# Fitting a helical minibinder to a mixed polar and nonpolar surface

A site that places hydrocarbon side chains beside charged ones poses a chemical problem: a binder must cover the nonpolar surface without stranding polar groups away from water or a partner. Citrate lyase holo-[acyl-carrier protein] synthase from Clostridium presented such a site, assembled from helices, strands and loops, to an 84-residue minibinder with three helices.

Target sequence: MNRDLLIVGKKILVAKEKRYLKRLNFSENSNCIIELSLNVPGIPKVGPMWKLVFRLCVKAIEENIPSQLLFSDVNIAGYYAVFNSYISLTETKIRSCLIEEEAEWGRLVDIDCFKDNKKISRKDIGLKERKCMICSNPNSVCIGKHLHSVEELRKKAEVICKNLKWR

Starting binder sequence: SRRRREIRRFLEESRADSARFAEVFAGDGRERQAREFRSLVRVIDAFRRRLDEAGGADDDELRALLDEIESVRAGYMALIAFRN

Here is the predicted structure of the unmutated complex.
């Protein structure tokens, strides 16, 4: 890996650190935090197809979860949004998982839910972990065994986006 | 030597960054990524011990050590920054 990729990688991680601090800031005055980010393998993480997925997910959250958009941004780490949900943490998580599971683009988004700066997991509400983007294996198995390259994952993500554009 | 001091500074900065990111990912509930950065901290500490033990290492030996460190860091970066 060349030195330029290491620099870009660190910039992405610094951008994710800023998101973490931003979320902590909003937690003080919020009932339940929804944190939206995209699963975009590789780079760039910004572009028209990813913007479309982000907008579709923002709309799905607004339509299905009583909530208010507090903040949104785009940077080297991609698209990001924070919402205050007005319903319980558990119900927020259930509805978030439904969006992720039912939407054609759902595997390309992470809708994370927090209360008092503690994240609720799929396991906490009796749901199985998400499956790999490419195969039917649990996501943790594919990552742990390195079954798919960044390039393979990105090609799959791009195919999902292209199918959305032509509908 | 000058190269030795440069490598030591690089390891110190890399360790601080890795520990910092481990805390960020743990706070974000992303335990796999947090564990990977904690593992990188342990690897960096092993490299720091090797650097201290190599008190008489020449520039070629120090360059080889730096290349190994950069290769390991690149692998973690690909897993964390680019795979997700």
């Amino acid at each position: 890996m060349n030195r330029d990729l290491l620099i870009v990688g660190k910039k992405i991680l610094v951008a994710k650190e800023k998101r973490y601090l931003k979320r902590l800031n909003f937690s003080e005055n919020s009932n339940c935090i929804i944190e939206l980010s995209l699963n975009v393998p590789g780079i760039p993480k910004v572009g028209p197809m990813w913007k479309l997925v982000f907008r579709l997910c923002v709309k799905a959250i607004e339509e299905n979860i009583p909530s208010q958009l507090l903040f949104s941004d785009v940077n080297i780490a991609g698209y990001y949004a924070v919402f205050n949900s007005y319903i319980s943490l558990t119900e927020t998580k259930i509805r978030s998982c439904l969006i992720e599971e039912e939407a054609e683009w759902g595997r390309l988004v992470d809708i994370d839910c927090f209360k008092d700066n503690k994240k609720i997991s799929r396991k906490d509400i009796g749901l199985k972990e998400r499956k790999c983007m490419i195969c039917s294996n649990p996501n943790s198995v594919c990552i742990g065994k390195h079954l798919h390259s960044v390039e393979e994952l990105r090609k799959k993500a791009e195919v999902i986006c292209k199918n959305l554009k032509w509908r | 030597s000058r190269r030795r001091r440069e490598i030591r500074r690089f390891l110190e900065e890399s360790r601080a960054d890795s520990a910092r990111f481990a805390e960020v990912f743990a706070g974000d509930g992303r335990e796999r990524q947090a564990r990977e950065f904690r593992s990188l901290v342990r690897v960096i500490d092993a490299f720091r011990r090797r650097l201290d033990e190599a008190g008489g290492a020449d520039d070629d030996e120090l360059r080889a050590l730096l290349d190994e460190i950069e290769s390991v860091r690149a692998g973690y970066m690909a897993l964390i920054a680019f795979r997700n």

All structures and outcomes here came from computational prediction, and none was measured in an experiment. Each round edited the parent, meaning the best design so far, and edits were carried forward only when the variant ranked better.

## The contact faces of helices 1 and 3

Round 1 combined F to L at position 21 with A to L at position 74, and the variant ranked far worse. In the parent, binder F21 on helix 1 lay against target L13 and V14, while binder A74 on helix 3 met target M1. The variant could not be placed reliably on the target. Either the lost ring or the added bulk at 74 could have been responsible.

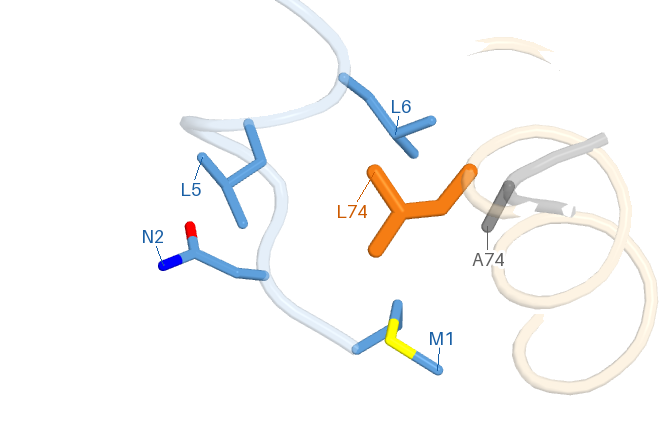
The A to L edit at binder position 74 is shown near target M1, N2, L5 and L6, with the old side chain gray, the new one orange and target residues blue. In every panel, a dashed line is a polar contact in that particular model; only those that persist from model to model count as bonds in the text.

In round 2, E to T at position 70 and R to L at position 83 left predicted binding essentially unchanged. Both sites lay on helix 3. Binder E70 had formed a salt bridge with target R3, whereas threonine only grazed target N2 and L6. Binder L83 met target V150 in place of I143 and L153, and binder R73 gained contact with target L6. The new packing may have offset the losses, but neither edit was kept.

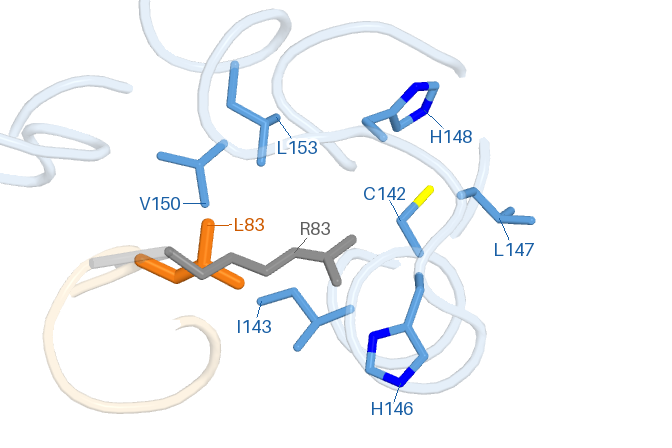
The R to L edit at binder position 83 is shown among target residues including I143, V150 and L153.

Round 3, R to K at position 20 with F to V at position 21, was predicted to diminish binding sharply. Binder R20 on helix 1 had rested against target E17 and paired with its charge, and the variant had no dependable bound model. Lysine retains a positive charge, while valine has much less reach than phenylalanine, so lost packing against target L13 and V14 was a plausible, though unisolated, cause.

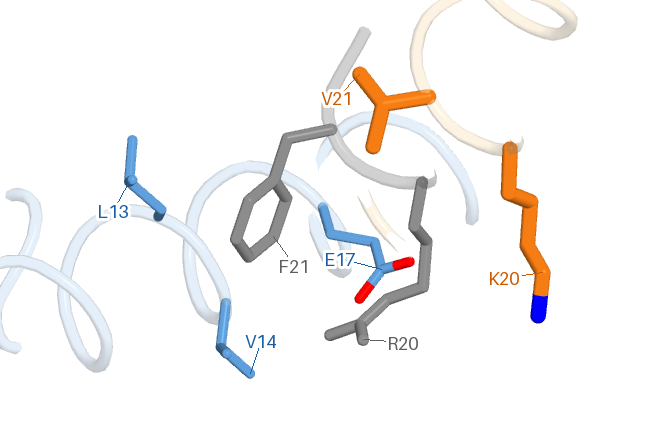
The edits R to K at position 20 and F to V at position 21 are laid onto the parent's pose beside target L13, V14 and E17.

Round 4 paired R to N at position 20 with R to Y at position 83 and was predicted to be strongly deleterious. Neutral asparagine could not reproduce the salt bridge to target E17, and a rigid ring might have fitted poorly where flexible arginine had met target I143 and L153. The variant's placement was too uncertain to check either idea.

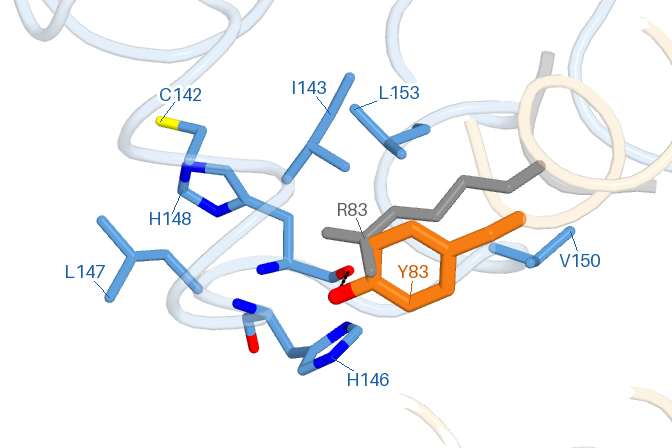
The R to Y edit at binder position 83 appears with target I143, H146, L153 and their neighbors.

## The aromatic contacts and their neighbors

With F to S at position 82, the only edit of round 5, predicted binding was reduced. Binder F82, near the end of helix 3, had nestled among target M1, V8, G9, I12 and I43, its backbone hydrogen bonded to that of target G42. Serine instead touched target V150, and binder A81 lost its packing against target L13. A small polar side chain apparently could not fill this largely nonpolar space.

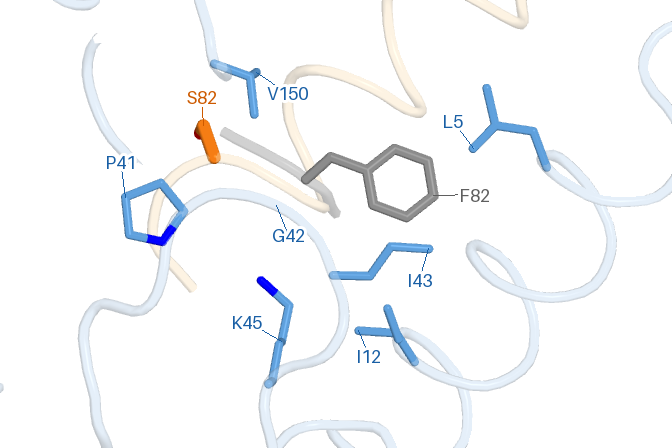
The F to S edit at binder position 82 is shown with target residues including I12, G42, I43 and V150.

Round 6 made the edits D to S at position 17 and F to K at position 82, which together ranked far worse. Binder D17 on helix 1 had formed a salt bridge with target K10. No trustworthy complex emerged, but removing that charge while introducing another near target I12 and I43 could have been costly at both sites.

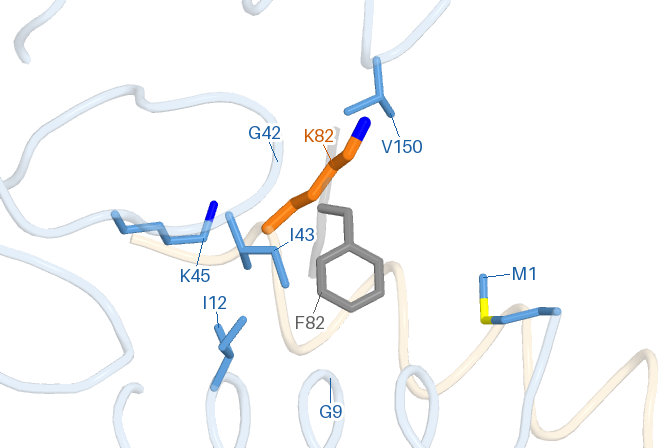
The F to K edit at binder position 82 is laid onto the parent's pose near target G9, I12, I43 and K45.

In round 7, F to D at position 21 was predicted to be very harmful. A short carboxylate replaced the ring that had covered target L13 and V14, and the binder's position became uncertain. This single edit implicated position 21 directly, probably because hydrocarbon neighbors cannot compensate a charge for the water it loses.

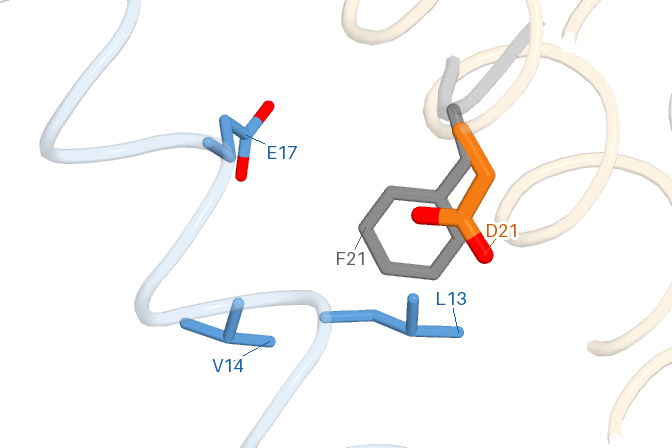
The F to D edit at binder position 21 is superimposed on the parent's pose with target L13, V14 and E17.

Round 8, F to K at position 21, also ranked far worse and gave no reliable bound structure. Lysine offered a longer chain and a charge opposite to nearby target E17, yet it was no substitute. With both charges disfavored, the likely requirement was a broad nonpolar surface against target L13 and V14.

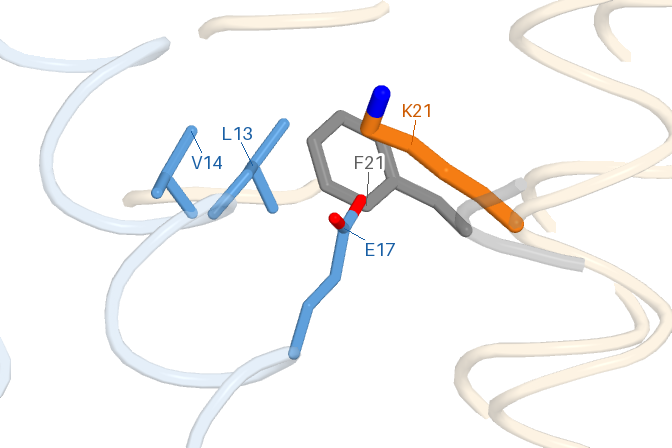
The F to K edit at binder position 21 is drawn beside target L13, V14 and E17.

## The polar rim and the surface around target L13

Round 9 introduced R to Y at position 20 and D to I at position 28, and predicted binding was greatly reduced. These helix 1 residues had formed salt bridges with target E17 and R23, respectively. Losing those pairings may explain why the variant found no well-defined placement, although the effects of the edits could not be separated.

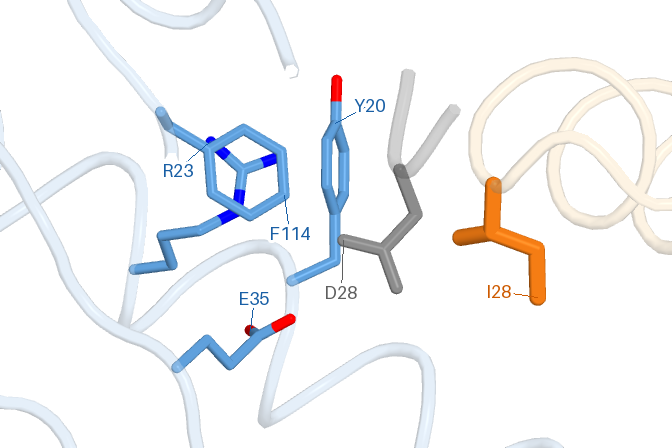
The D to I edit at binder position 28 is laid onto the parent's pose near target Y20, R23, E35 and F114.

The edits of round 10, M to V at position 77 and A to E at position 78, were predicted to be deleterious. From helix 3, binder M77 had stretched across target L6, G9 and L13, but valine reached only L6. Position 78 merely brushed target V150 afterward, and had made little contact before. Binder I80 gained packing against target L13, while binder R83 lost target L153. Shorter reach at 77 offered one explanation, though the new charge could also have mattered.

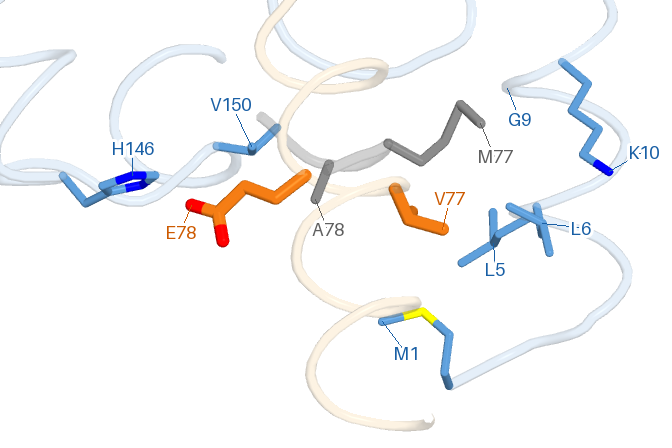
The edits M to V at position 77 and A to E at position 78 are shown with target residues including L6, G9 and V150.

Round 11, R to K at position 30, was predicted to be neutral. In the loop after helix 1, binder R30 had bridged to target D110 and D112. Lysine retained the D112 pairing and, like arginine, sat near the positive target K119. The D110 contact thus seemed dispensable, and the parent was retained.

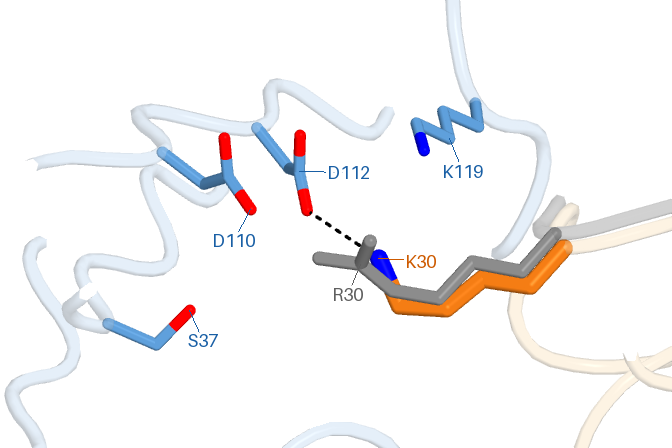
The R to K edit at binder position 30 is shown with target S37, D110, D112 and K119.

Round 12 joined F to L at position 21 with F to Y at position 25, and ranked far worse. Both helix 1 rings had contacted target L13, and the variant could not be positioned with confidence. The added hydroxyl may have been unwelcome, but every variant lacking binder F21 had fared badly, so tyrosine could not be judged separately.

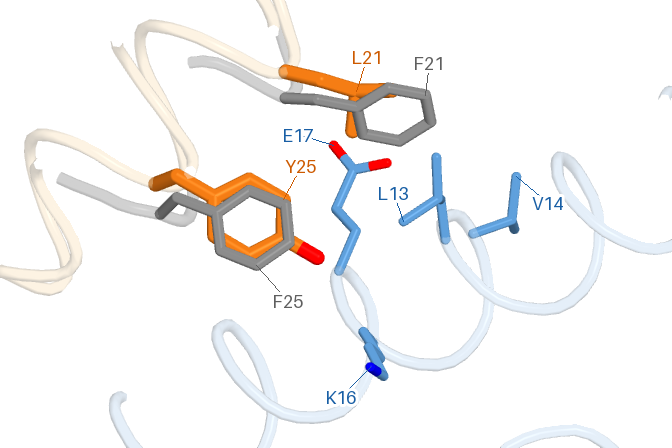
The edits F to L at position 21 and F to Y at position 25 appear beside target L13, V14, K16 and E17.

## Along the target's N-terminal helix

In round 13, E to V at position 70 was predicted to diminish binding greatly. The salt bridge to target R3 gave way to a glancing contact, and binder R73 settled against target L6. Round 2 had lost the same bridge without penalty, albeit alongside another edit, so the contacts did not explain this large drop.

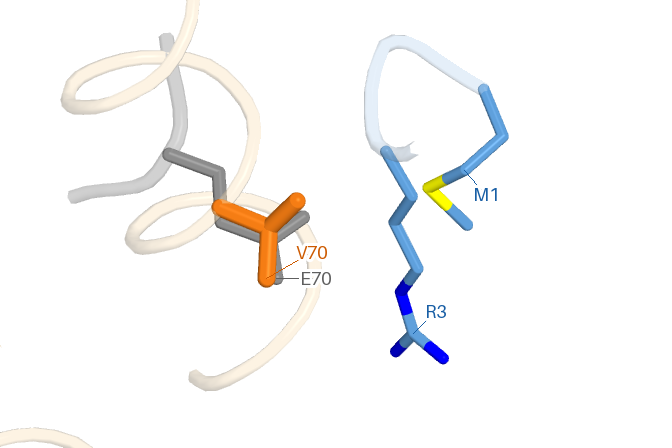
The E to V edit at binder position 70 is shown near target M1 and R3.

Round 14, D to N at position 28, was predicted to be beneficial, and the variant became the parent. Binder D28 had paired with target R23 but also lay near the negative target E35. Asparagine held R23 through a hydrogen bond and packed against target Y20. The amide probably relieved repulsion while preserving a polar contact, something the isoleucine side chain of round 9 could not have supplied.

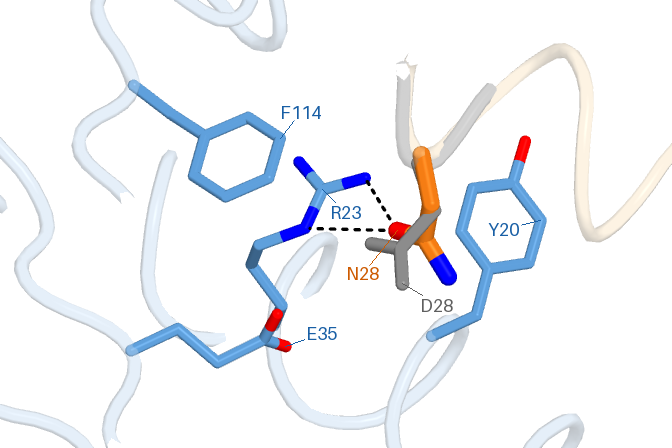
The D to N edit at binder position 28 is shown with target Y20, R23, E35 and F114.

Round 15 added R to M at position 73 and A to V at position 74, which were predicted to boost binding greatly, and both were carried forward. In the parent, both helix 3 residues touched target L6, with binder R73 close to the like charge of target K10. Methionine kept the packing without the charge, and valine extended its contacts to target N2, L5 and L6. Binder F25 also gained target K16, while binder F82 lost target V8. Less repulsion and fuller packing may both have helped, but neither edit was tested alone.

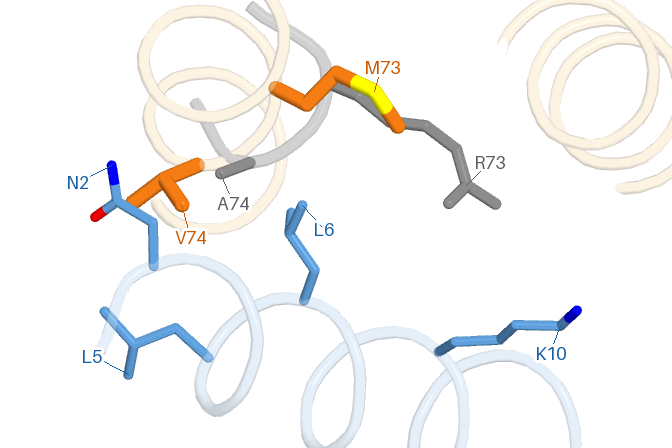
The edits R to M at position 73 and A to V at position 74 are drawn with target N2, L5, L6 and K10.

## The binder's C terminus and the interface edge

Round 16, N to V at position 84, ranked far worse than the new parent. The binder's terminal asparagine had hydrogen bonded to target N39, with backbone hydrogen bonds linking it to target V40 and K45. Valine exchanged these for packing against target N39 and P41. Farther away, binder E70 lost target R3 and L6 and met M1, while binder F10 and M77 took up contact with L6 as binder M73 lost it. The terminal hydrogen bonds may therefore have helped to seat all of helix 3.

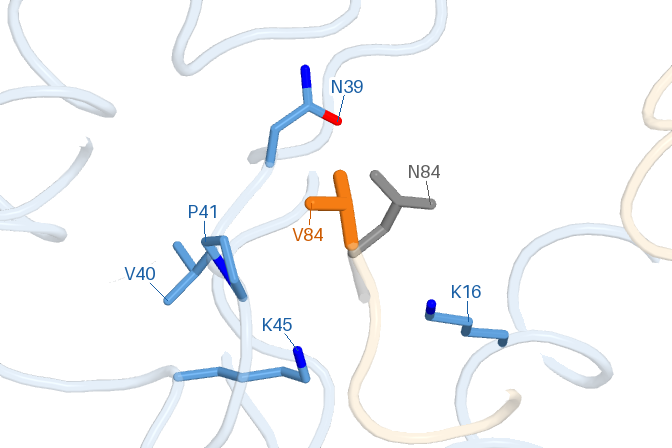
The N to V edit at binder position 84 is shown with target K16, N39, V40, P41 and K45.

In round 17, Q to R at position 33 and E to H at position 70 were predicted to be harmful. Position 33, on helix 2, made no persistent target contact in either form. Binder H70 stayed against target L6 but lacked the salt bridge to target R3. Binder R32 also lost target I143, and binder A81 lost its backbone hydrogen bond to target K45. These scattered losses suggested a shifted fit that could not be assigned to either edit.

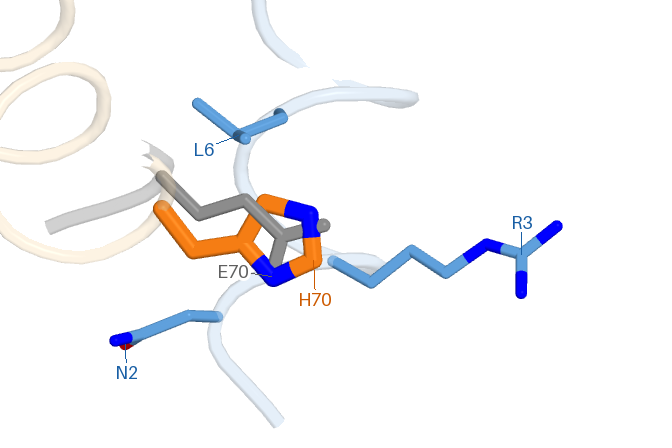
The E to H edit at binder position 70 is shown beside target N2, R3 and L6.

## The whole interface

The best design came from round 15 and ranked far better than the start. It carried D to N at position 28, R to M at position 73 and A to V at position 74.

Final binder sequence: SRRRREIRRFLEESRADSARFAEVFAGNGRERQAREFRSLVRVIDAFRRRLDEAGGADDDELRALLDEIESVMVGYMALIAFRN

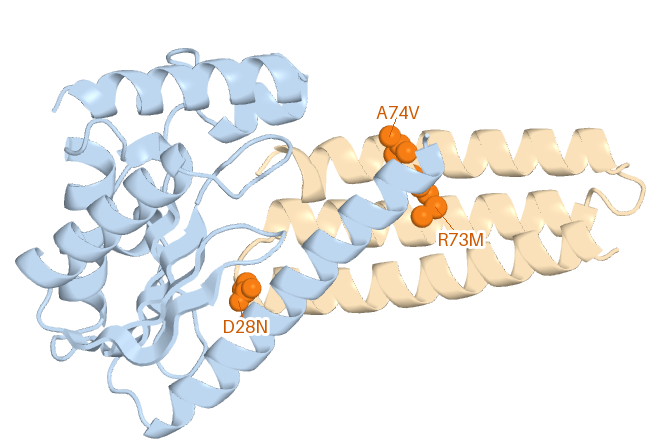
The final complex is shown with the target pale blue, the binder pale orange and the side chains that differ from the start as orange spheres.

The predictions favored broad nonpolar coverage of the target's N-terminal helix, with binder F21 against target L13 and V14 and binder F82 near target I12 and I43. They also favored binder M73 and V74 together around target L6 and, less certainly, a long nonpolar side chain at 77.

Around that core, they favored neutral amides at binder positions 28 and 84, while either arginine or lysine served at 30. Keeping binder D17, R20 and E70 was consistent with the rankings, although the first two were never edited alone and the evidence at 70 was mixed. The choices to avoid were small or charged replacements for the rings at 21 and 82, valine at 70 or 84, and probably like charges facing target E35 and K10.